A protein surface rich in glycine and proline poses an awkward chemical problem: it offers few large side chains to grip, so a partner must fit against backbone and small rings. The site considered here, on the Activator of Hsp90 ATPase homologue 1/2-like C-terminal domain-containing protein from Leptospira, combines such a stretch with histidines, a tyrosine and scattered charges.

The target sequence is: MEIKYEIYIAAKPEQVWNILVSKEESSKIFHGCGIESDFKVGSNYAYIGPGPSGDKTVHVEGKILEIVPNKILSMTLLVGSVYGEHYKNFESRTVYTLEPYGNSTRLKLVNDKIKEGDPSYERSADGGWARVLSSIKSLAETGKPLELPMGEG

The starting design is a 69-residue minibinder: MSREERERRLRRLARELMERNPAFKEAPQRPDRSPEQLDGIALFARNYPPFQQYSKEEILRVALEEARR

Backbone model:
């Protein structure tokens, strides 16, 4: 199975790229979970943030498959065991592609190699990736991630 | 949804998460949790989409109340 999106961001590819690979910036998109990696083909990566006890915990992990700065970031994707041991059986792939588009960036997301029965598929396809991409666009264009409609706090 | 119904839903969500992850029940009750760690517990819950409509303050308050039951 696969999930695909194409969006356009009023920022240069280098700015969008920084959101994807900076620990500080990515943590703004992923609810306190920032990416950590050496960013070399074959290197591990992990999104690390607070777990159920408030301590640093791996939420998502995998390996870097391909990286071309400001252009391509391809990674395997495993949901961390903090969400359930069964997720170890459902590895998929995430590919971000950035291209200049006038004064903007065309960002393509592909989440593919999704296995049948992957517990995250329905959530990811039904708004999950759309919210992530909307938040990346907001952060790149305004300096703030997408704000959810809720009370102060 | 009424405020009362919104609250009952959050309590149900918190109980379900505690069943799947006992640390979410136990950690808020530990005396050695810093304010930053308590904030992190609430932020962890917001990685589940149904929790994203609730503030960190609401989530932490309800988690503490439900954990004591």

Every structure and binding effect described here is computed, not measured.

At the outset, binder helix 3 places F44 against target G51, P52, H59, V82 and Y83. Binder N21, A23, A27 and I41 cover target P52 and S53, while binder N47 and Y48 meet target Y83, and binder L43 and Q52 meet target H31. Each step mutates the baseline, the best design so far, and mutations always refer to the binder.

Step 1 combines F24Y, Q37K, F44Y and Y54V, and is predicted to destabilize the complex severely. No reliable binding pose emerges. Tyrosine adds a hydroxyl to the closely surrounded ring at binder position 44, and lysine replaces a glutamine that hydrogen-bonds to target D55. Either could be costly, but their effects cannot be separated.

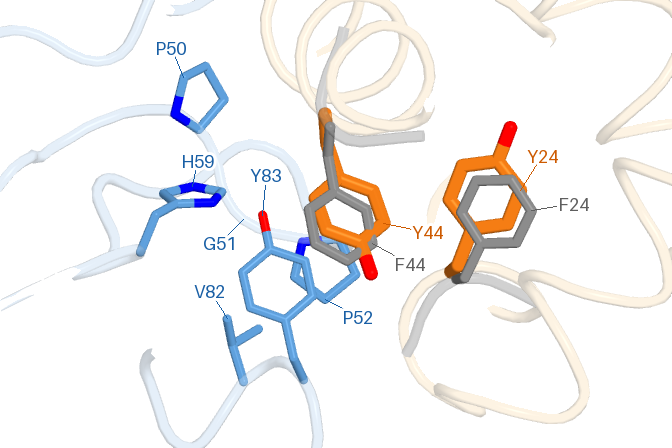
F44Y and F24Y near target P52, H59 and Y83, with old side chains gray, new ones orange and target residues blue. Throughout, dashed lines are the polar contacts of just the one model drawn; only those that persist from model to model count as bonds in the text.

In step 2, I41S, L43K, N47Q and Y48S yield a variant that underperforms in silico. Its placement is uncertain. The serines remove hydrophobic bulk that rests on target S53 and Y83, and lysine brings charge to the position facing target H31, so lost packing is a reasonable guess. The starting design remains the baseline.

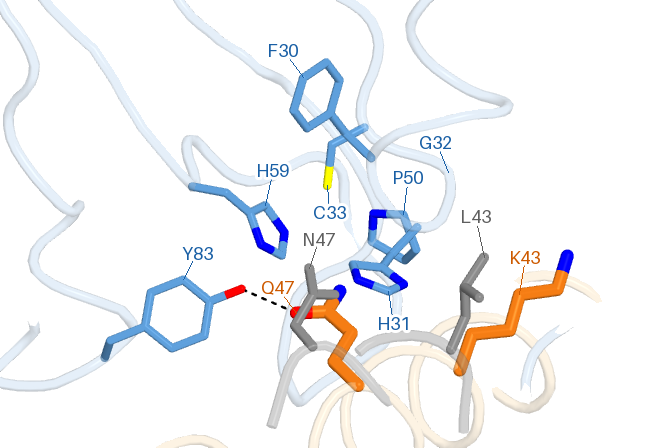
N47Q and L43K beside target H31, H59 and Y83.

Step 3 introduces I41M, R46Y and Y48F, which together are predicted to stabilize the complex. On helix 3, the arginine only grazes target H31 and L148, whereas the tyrosine packs against both, as suits a broad aromatic ring. Methionine keeps the contact with target S53, and phenylalanine keeps the one with target Y83. Binder F24 also settles onto target P52, although binder N21 and R33 give up hydrogen bonds to the target backbone. Added packing seems to outweigh those losses, and all three mutations enter the baseline.

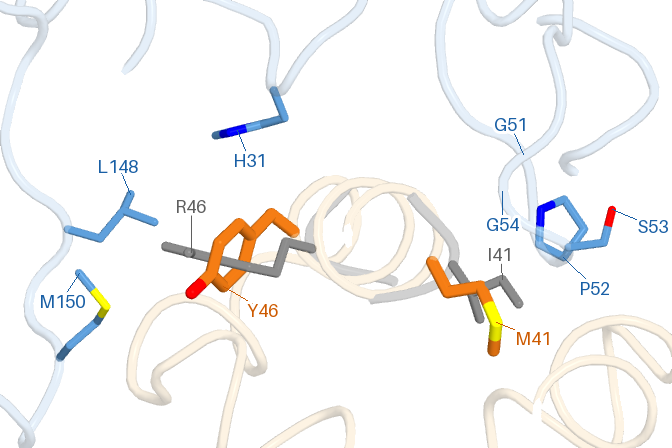
I41M and R46Y with target H31, S53 and L148.

With R6G, A27L and Q52S, step 4 underperforms badly in silico. The binder cannot be placed with confidence. Leucine may be too large where the helix 2 alanine meets target S53, serine may fall short of target L148, and glycine tends to loosen a helix.

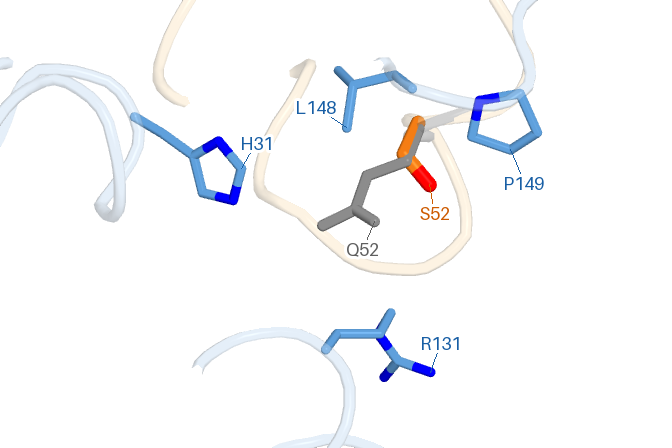
Q52S, laid onto the earlier design's pose, near target H31 and L148.

Step 5 makes F24Y, A27G, M41Q and R68A, and strong destabilization is predicted. The new tyrosine still lies on target P52, but glycine loses most of the alanine's contact with target S53. Glutamine trades methionine's packing for a hydrogen bond to the backbone of target P52. Elsewhere, binder R30 gains a salt bridge to target D55, while binder Q53 loses its backbone hydrogen bond to target G151. The new polar contacts apparently do not repay what is lost.

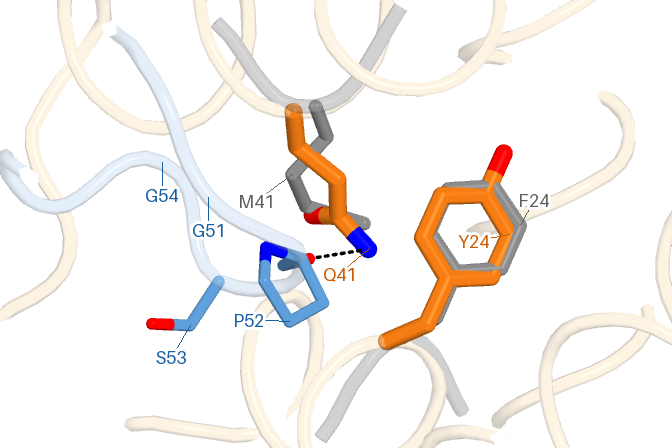
M41Q and F24Y alongside target P52 and S53.

N21I, F44Y, Q53V and S55Y, in step 6, are predicted to destabilize the complex greatly. As in step 1, a variant with tyrosine at position 44 has no dependable pose. Burying a hydroxyl near target P52 and V82 may be unfavorable, though other mutations accompany it both times.

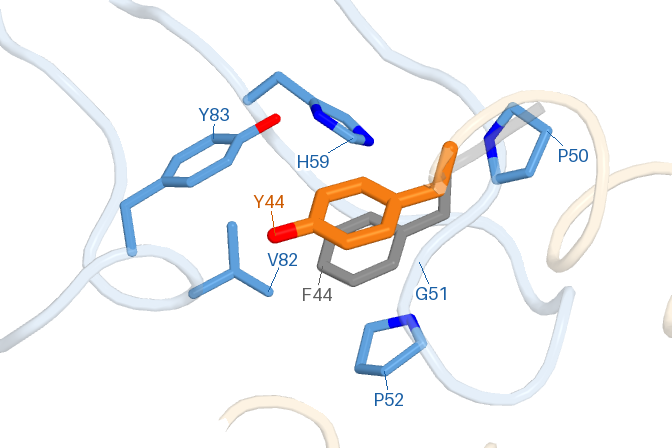
F44Y, superimposed on the earlier pose, among target P52, H59, V82 and Y83.

Step 7 brings Q29G, Q37E, G40N and N47F, and underperforms by a wide margin in silico. The new contacts are unknown. In the baseline, binder G40 lies near target P50, G51 and G54, and binder N47 rests on target Y83, so larger residues could crowd this face of helix 3.

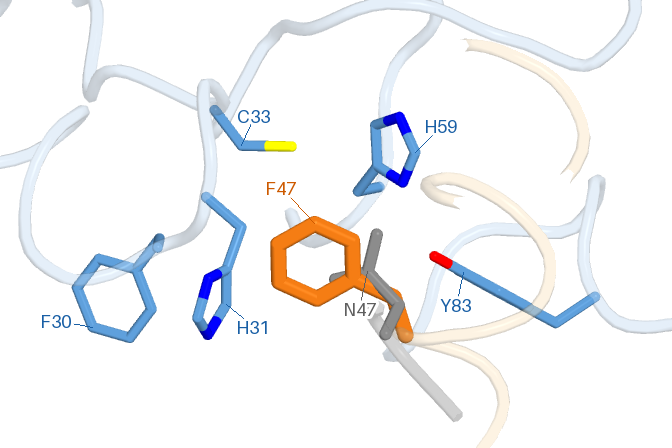
N47F with target H31, H59 and Y83.

For step 8, the mutations are N21D, M41L and Q53G, and the predicted destabilization is large. No convincing pose is found. Aspartate puts charge at a loop position touching target P52, and branched leucine may not follow target S53 as flexible methionine does.

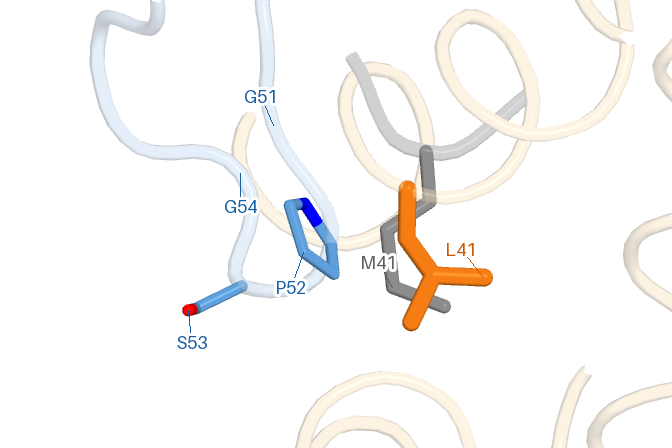
M41L next to target G51, P52, S53 and G54.

Step 9 applies Q37E, Y46R and Q53G, and the variant heavily underperforms in silico. Back at position 46, arginine just brushes target H31 and no longer packs against target L148. The backbone hydrogen bond to target G151 disappears, perhaps because glycine makes helix 4 more flexible, and binder N47 replaces binder L43 against target H31. The result agrees with step 3 on the value of binder Y46, without isolating it.

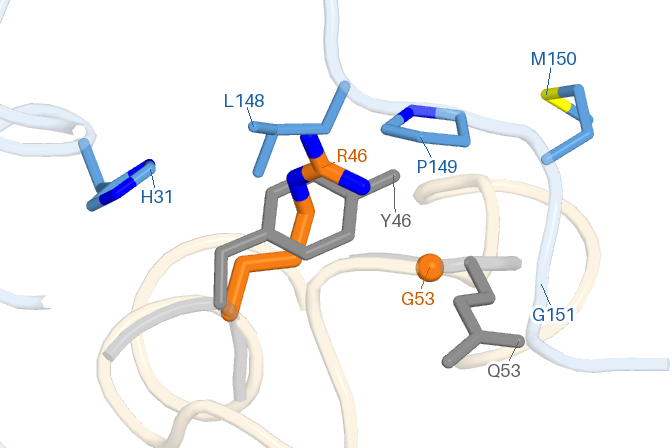
Y46R and Q53G near target H31, L148 and G151.

The set in step 10, R6Y, L43H, Y46V and Q52L, is predicted to destabilize the complex sharply. Its geometry is unresolved, but it alters both helix 3 side chains that cover target H31. Histidine is more polar than leucine, and valine lacks tyrosine's reach, so that cover probably suffers.

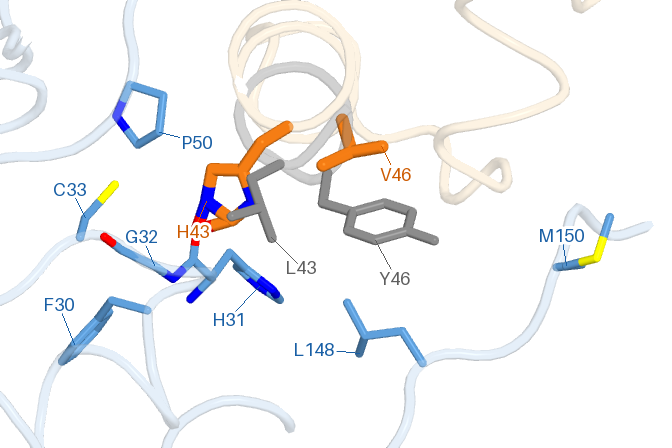
L43H and Y46V around target H31, P50 and L148.

Step 11 tests A27I, R33H and N47S, and underperforms severely in silico. Without a trustworthy pose, the old contacts are the only guide. Isoleucine enlarges the small residue facing target S53, as leucine does in step 4, while serine shortens the one facing target Y83.

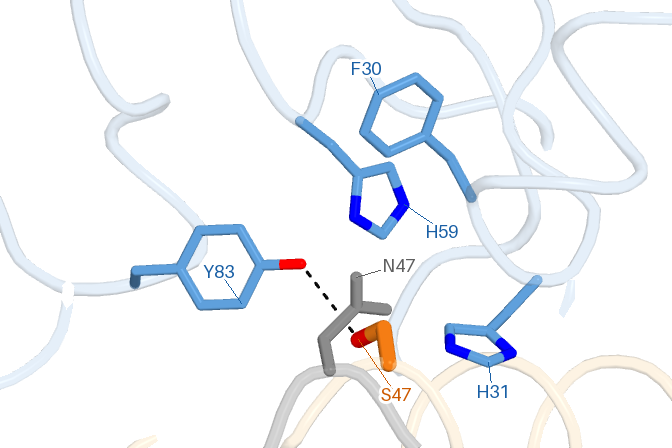
N47S beside target H31, H59 and Y83.

R6F, A23M and E57N follow in step 12, with a large predicted destabilization. Of the replaced residues, only A23 on helix 2 packs steadily against the target, at P52. Methionine may not fit there, but the variant's pose is too uncertain to explain the result.

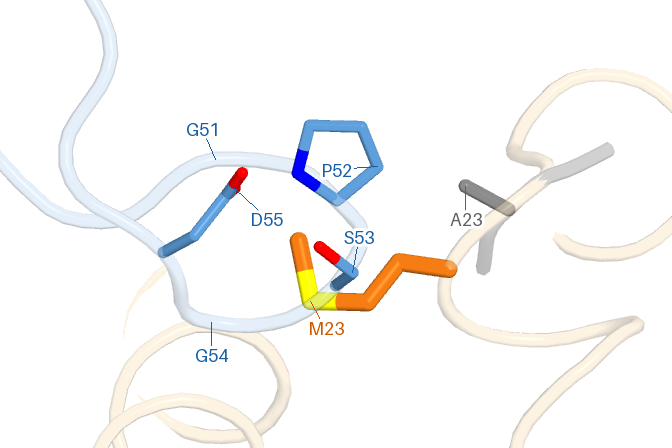
A23M, overlaid on the earlier pose, near target P52 and S53.

Step 13 joins A14L, F44W, Y46R and N47H, and greatly underperforms the baseline in silico. Tryptophan lies on target P50, G51 and P52 but loses phenylalanine's contacts with target H59, V82 and Y83, so the larger ring spans less of the site. Histidine gains a hydrogen bond to the backbone of target H31 and packs nearby. However, arginine again gives up the tyrosine's packing, and binder N21, L43 and Q53 lose contacts too. A local gain can evidently accompany a poorer overall fit.

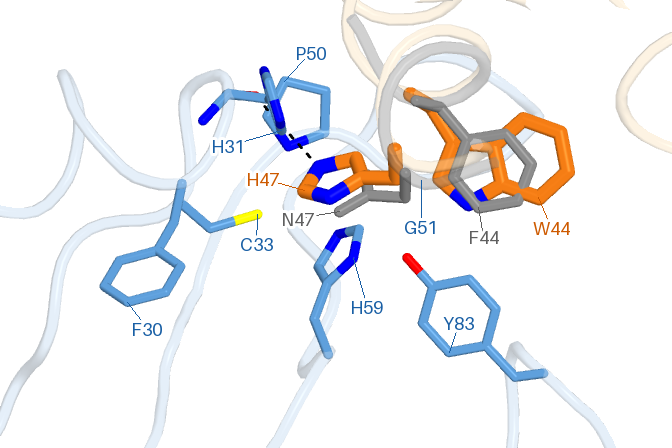
F44W and N47H among target H31, P50, H59 and Y83.

In step 14, N21I, Q37S, G40M and F48L are predicted to destabilize the complex strongly. The binder finds no well-defined position. Methionine may need more room than exists near target P50 and G54, and leucine removes the aromatic loop residue that partners target Y83.

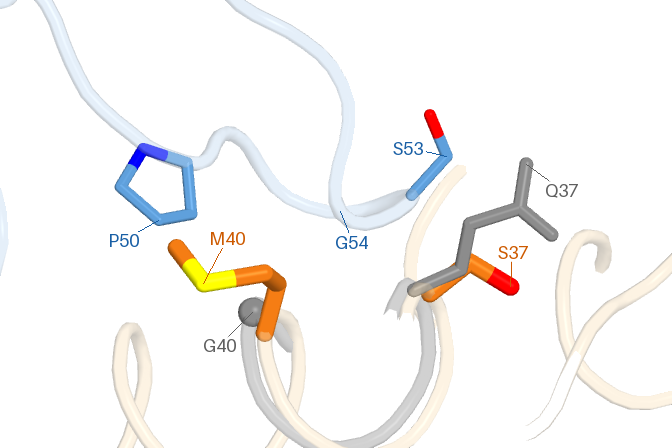
G40M and Q37S, placed on the earlier pose, with target P50, S53 and G54.

Step 15, comprising F24W, E36K, N47F and Q53P, underperforms badly in silico. Its binding mode is unclear. Larger rings may crowd target P52 and Y83. Proline has no backbone NH and could distort helix 4 where it hydrogen-bonds to target G151.

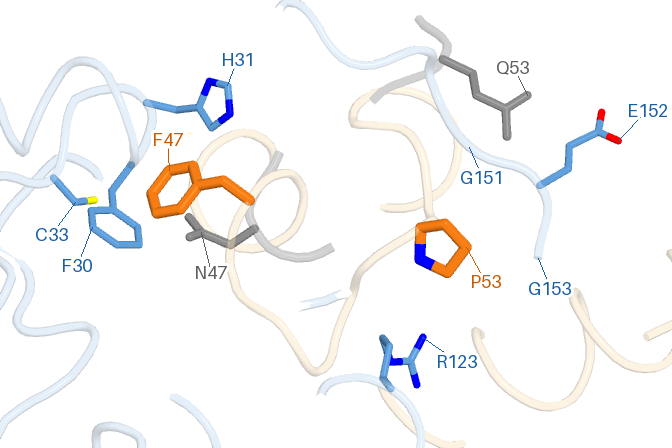
N47F and Q53P with target H31, R123 and G151.

Step 16 makes M41E, L43Q and N47M, and major destabilization is predicted. No credible pose results. Glutamate and glutamine replace hydrophobic helix 3 residues that cover target S53, H31 and P50, and stripping water from these polar groups would probably cost more. The step 3 design is still the baseline.

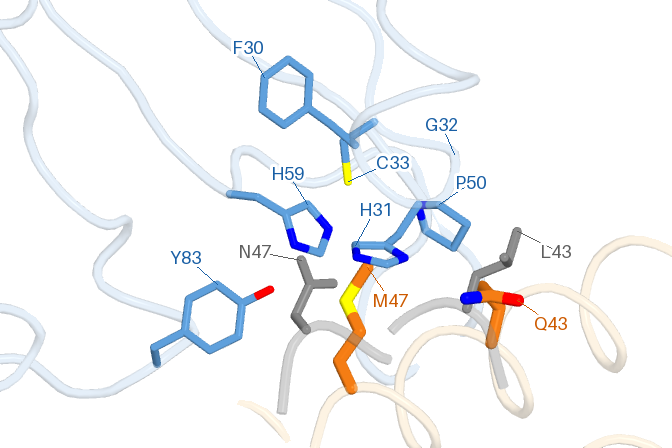
N47M and L43Q near target H31, P50 and Y83.

With P28L, Q37R, G40S and Y54F, step 17 outperforms the baseline in silico. The leucine makes no lasting target contact, and the other new residues touch only lightly, so their own contacts do not explain the gain. The interface shifts elsewhere: binder M41 reaches target P52, and binder N47 packs against target H59 and hydrogen-bonds to the backbone of target H31. Meanwhile, binder N21 and A23 leave target P52, and binder F44 leaves target H59. Helix 3 may be seated a little differently. All four mutations are carried forward.

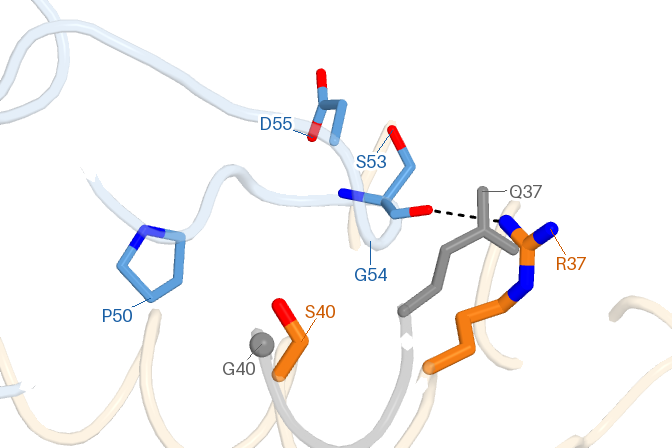
G40S and Q37R beside target P50, G54 and D55.

Step 18 introduces L13A, S40Y, Y46F and Q52P, which are predicted to destabilize the complex severely. The pose is unreliable. Tyrosine puts bulk at position 40, close to the target backbone, while alanine may weaken the binder's own packing and proline may disturb helix 4. The loss therefore cannot be assigned to the hydroxyl removed at position 46.

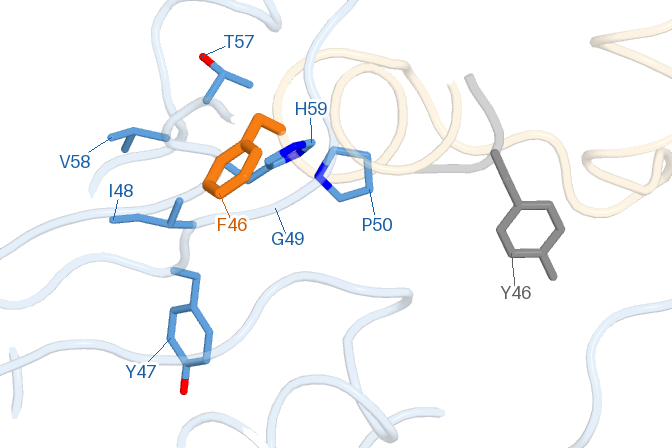
Y46F, laid onto the earlier pose, with target Y47, P50 and H59.

R20A, F44L and F48Y make up step 19, which underperforms by a wide margin in silico. The complex cannot be modelled confidently. Leucine may be unable to span target P50, G51, P52 and V82 as phenylalanine does. Tyrosine at position 48 is compatible with a bound pose in the starting design, making F44L the likelier suspect.

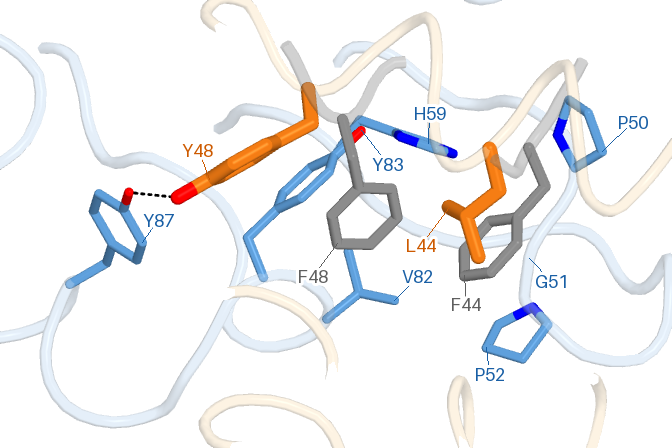
F44L and F48Y among target P52, V82 and Y83.

The best design is the one from step 17, which far outperforms the start in silico. It carries P28L, Q37R, G40S, I41M, R46Y, Y48F and Y54F.

Its sequence is: MSREERERRLRRLARELMERNPAFKEALQRPDRSPERLDSMALFAYNFPPFQQFSKEEILRVALEEARR

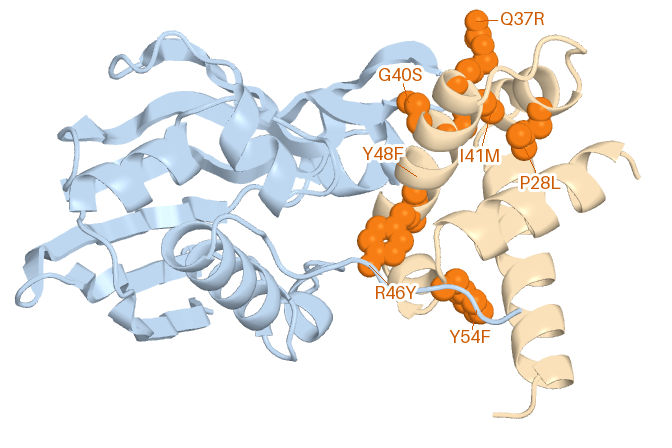
The whole final complex, with the target pale blue, the binder pale orange and side chains that differ from the start as orange spheres.

For this target, the predictions favor a largely hydrophobic and aromatic face on binder helix 3 and the following loop. Phenylalanine at 44 bridges target P50, G51, P52 and V82, and flexible methionine at 41 covers target P52 and S53. Leucine at 43 and tyrosine at 46 share target H31, with the tyrosine extending to target L148. Phenylalanine at 48 meets target V82 and Y83, and asparagine at 47 supplies a compact hydrogen-bonding group. From helix 2, binder F24 and the small A27 add packing on target P52 and S53.

The predictions disfavor variants that replace binder F44 or Y46, put polar residues at 41 or 43, add bulk at 27, go larger than serine at 40, or introduce glycine or proline at 53. Because every step changes several residues, these preferences are inferred from combinations. Together they point to close packing against the target's backbone and rings, with small side chains where the two proteins approach most closely.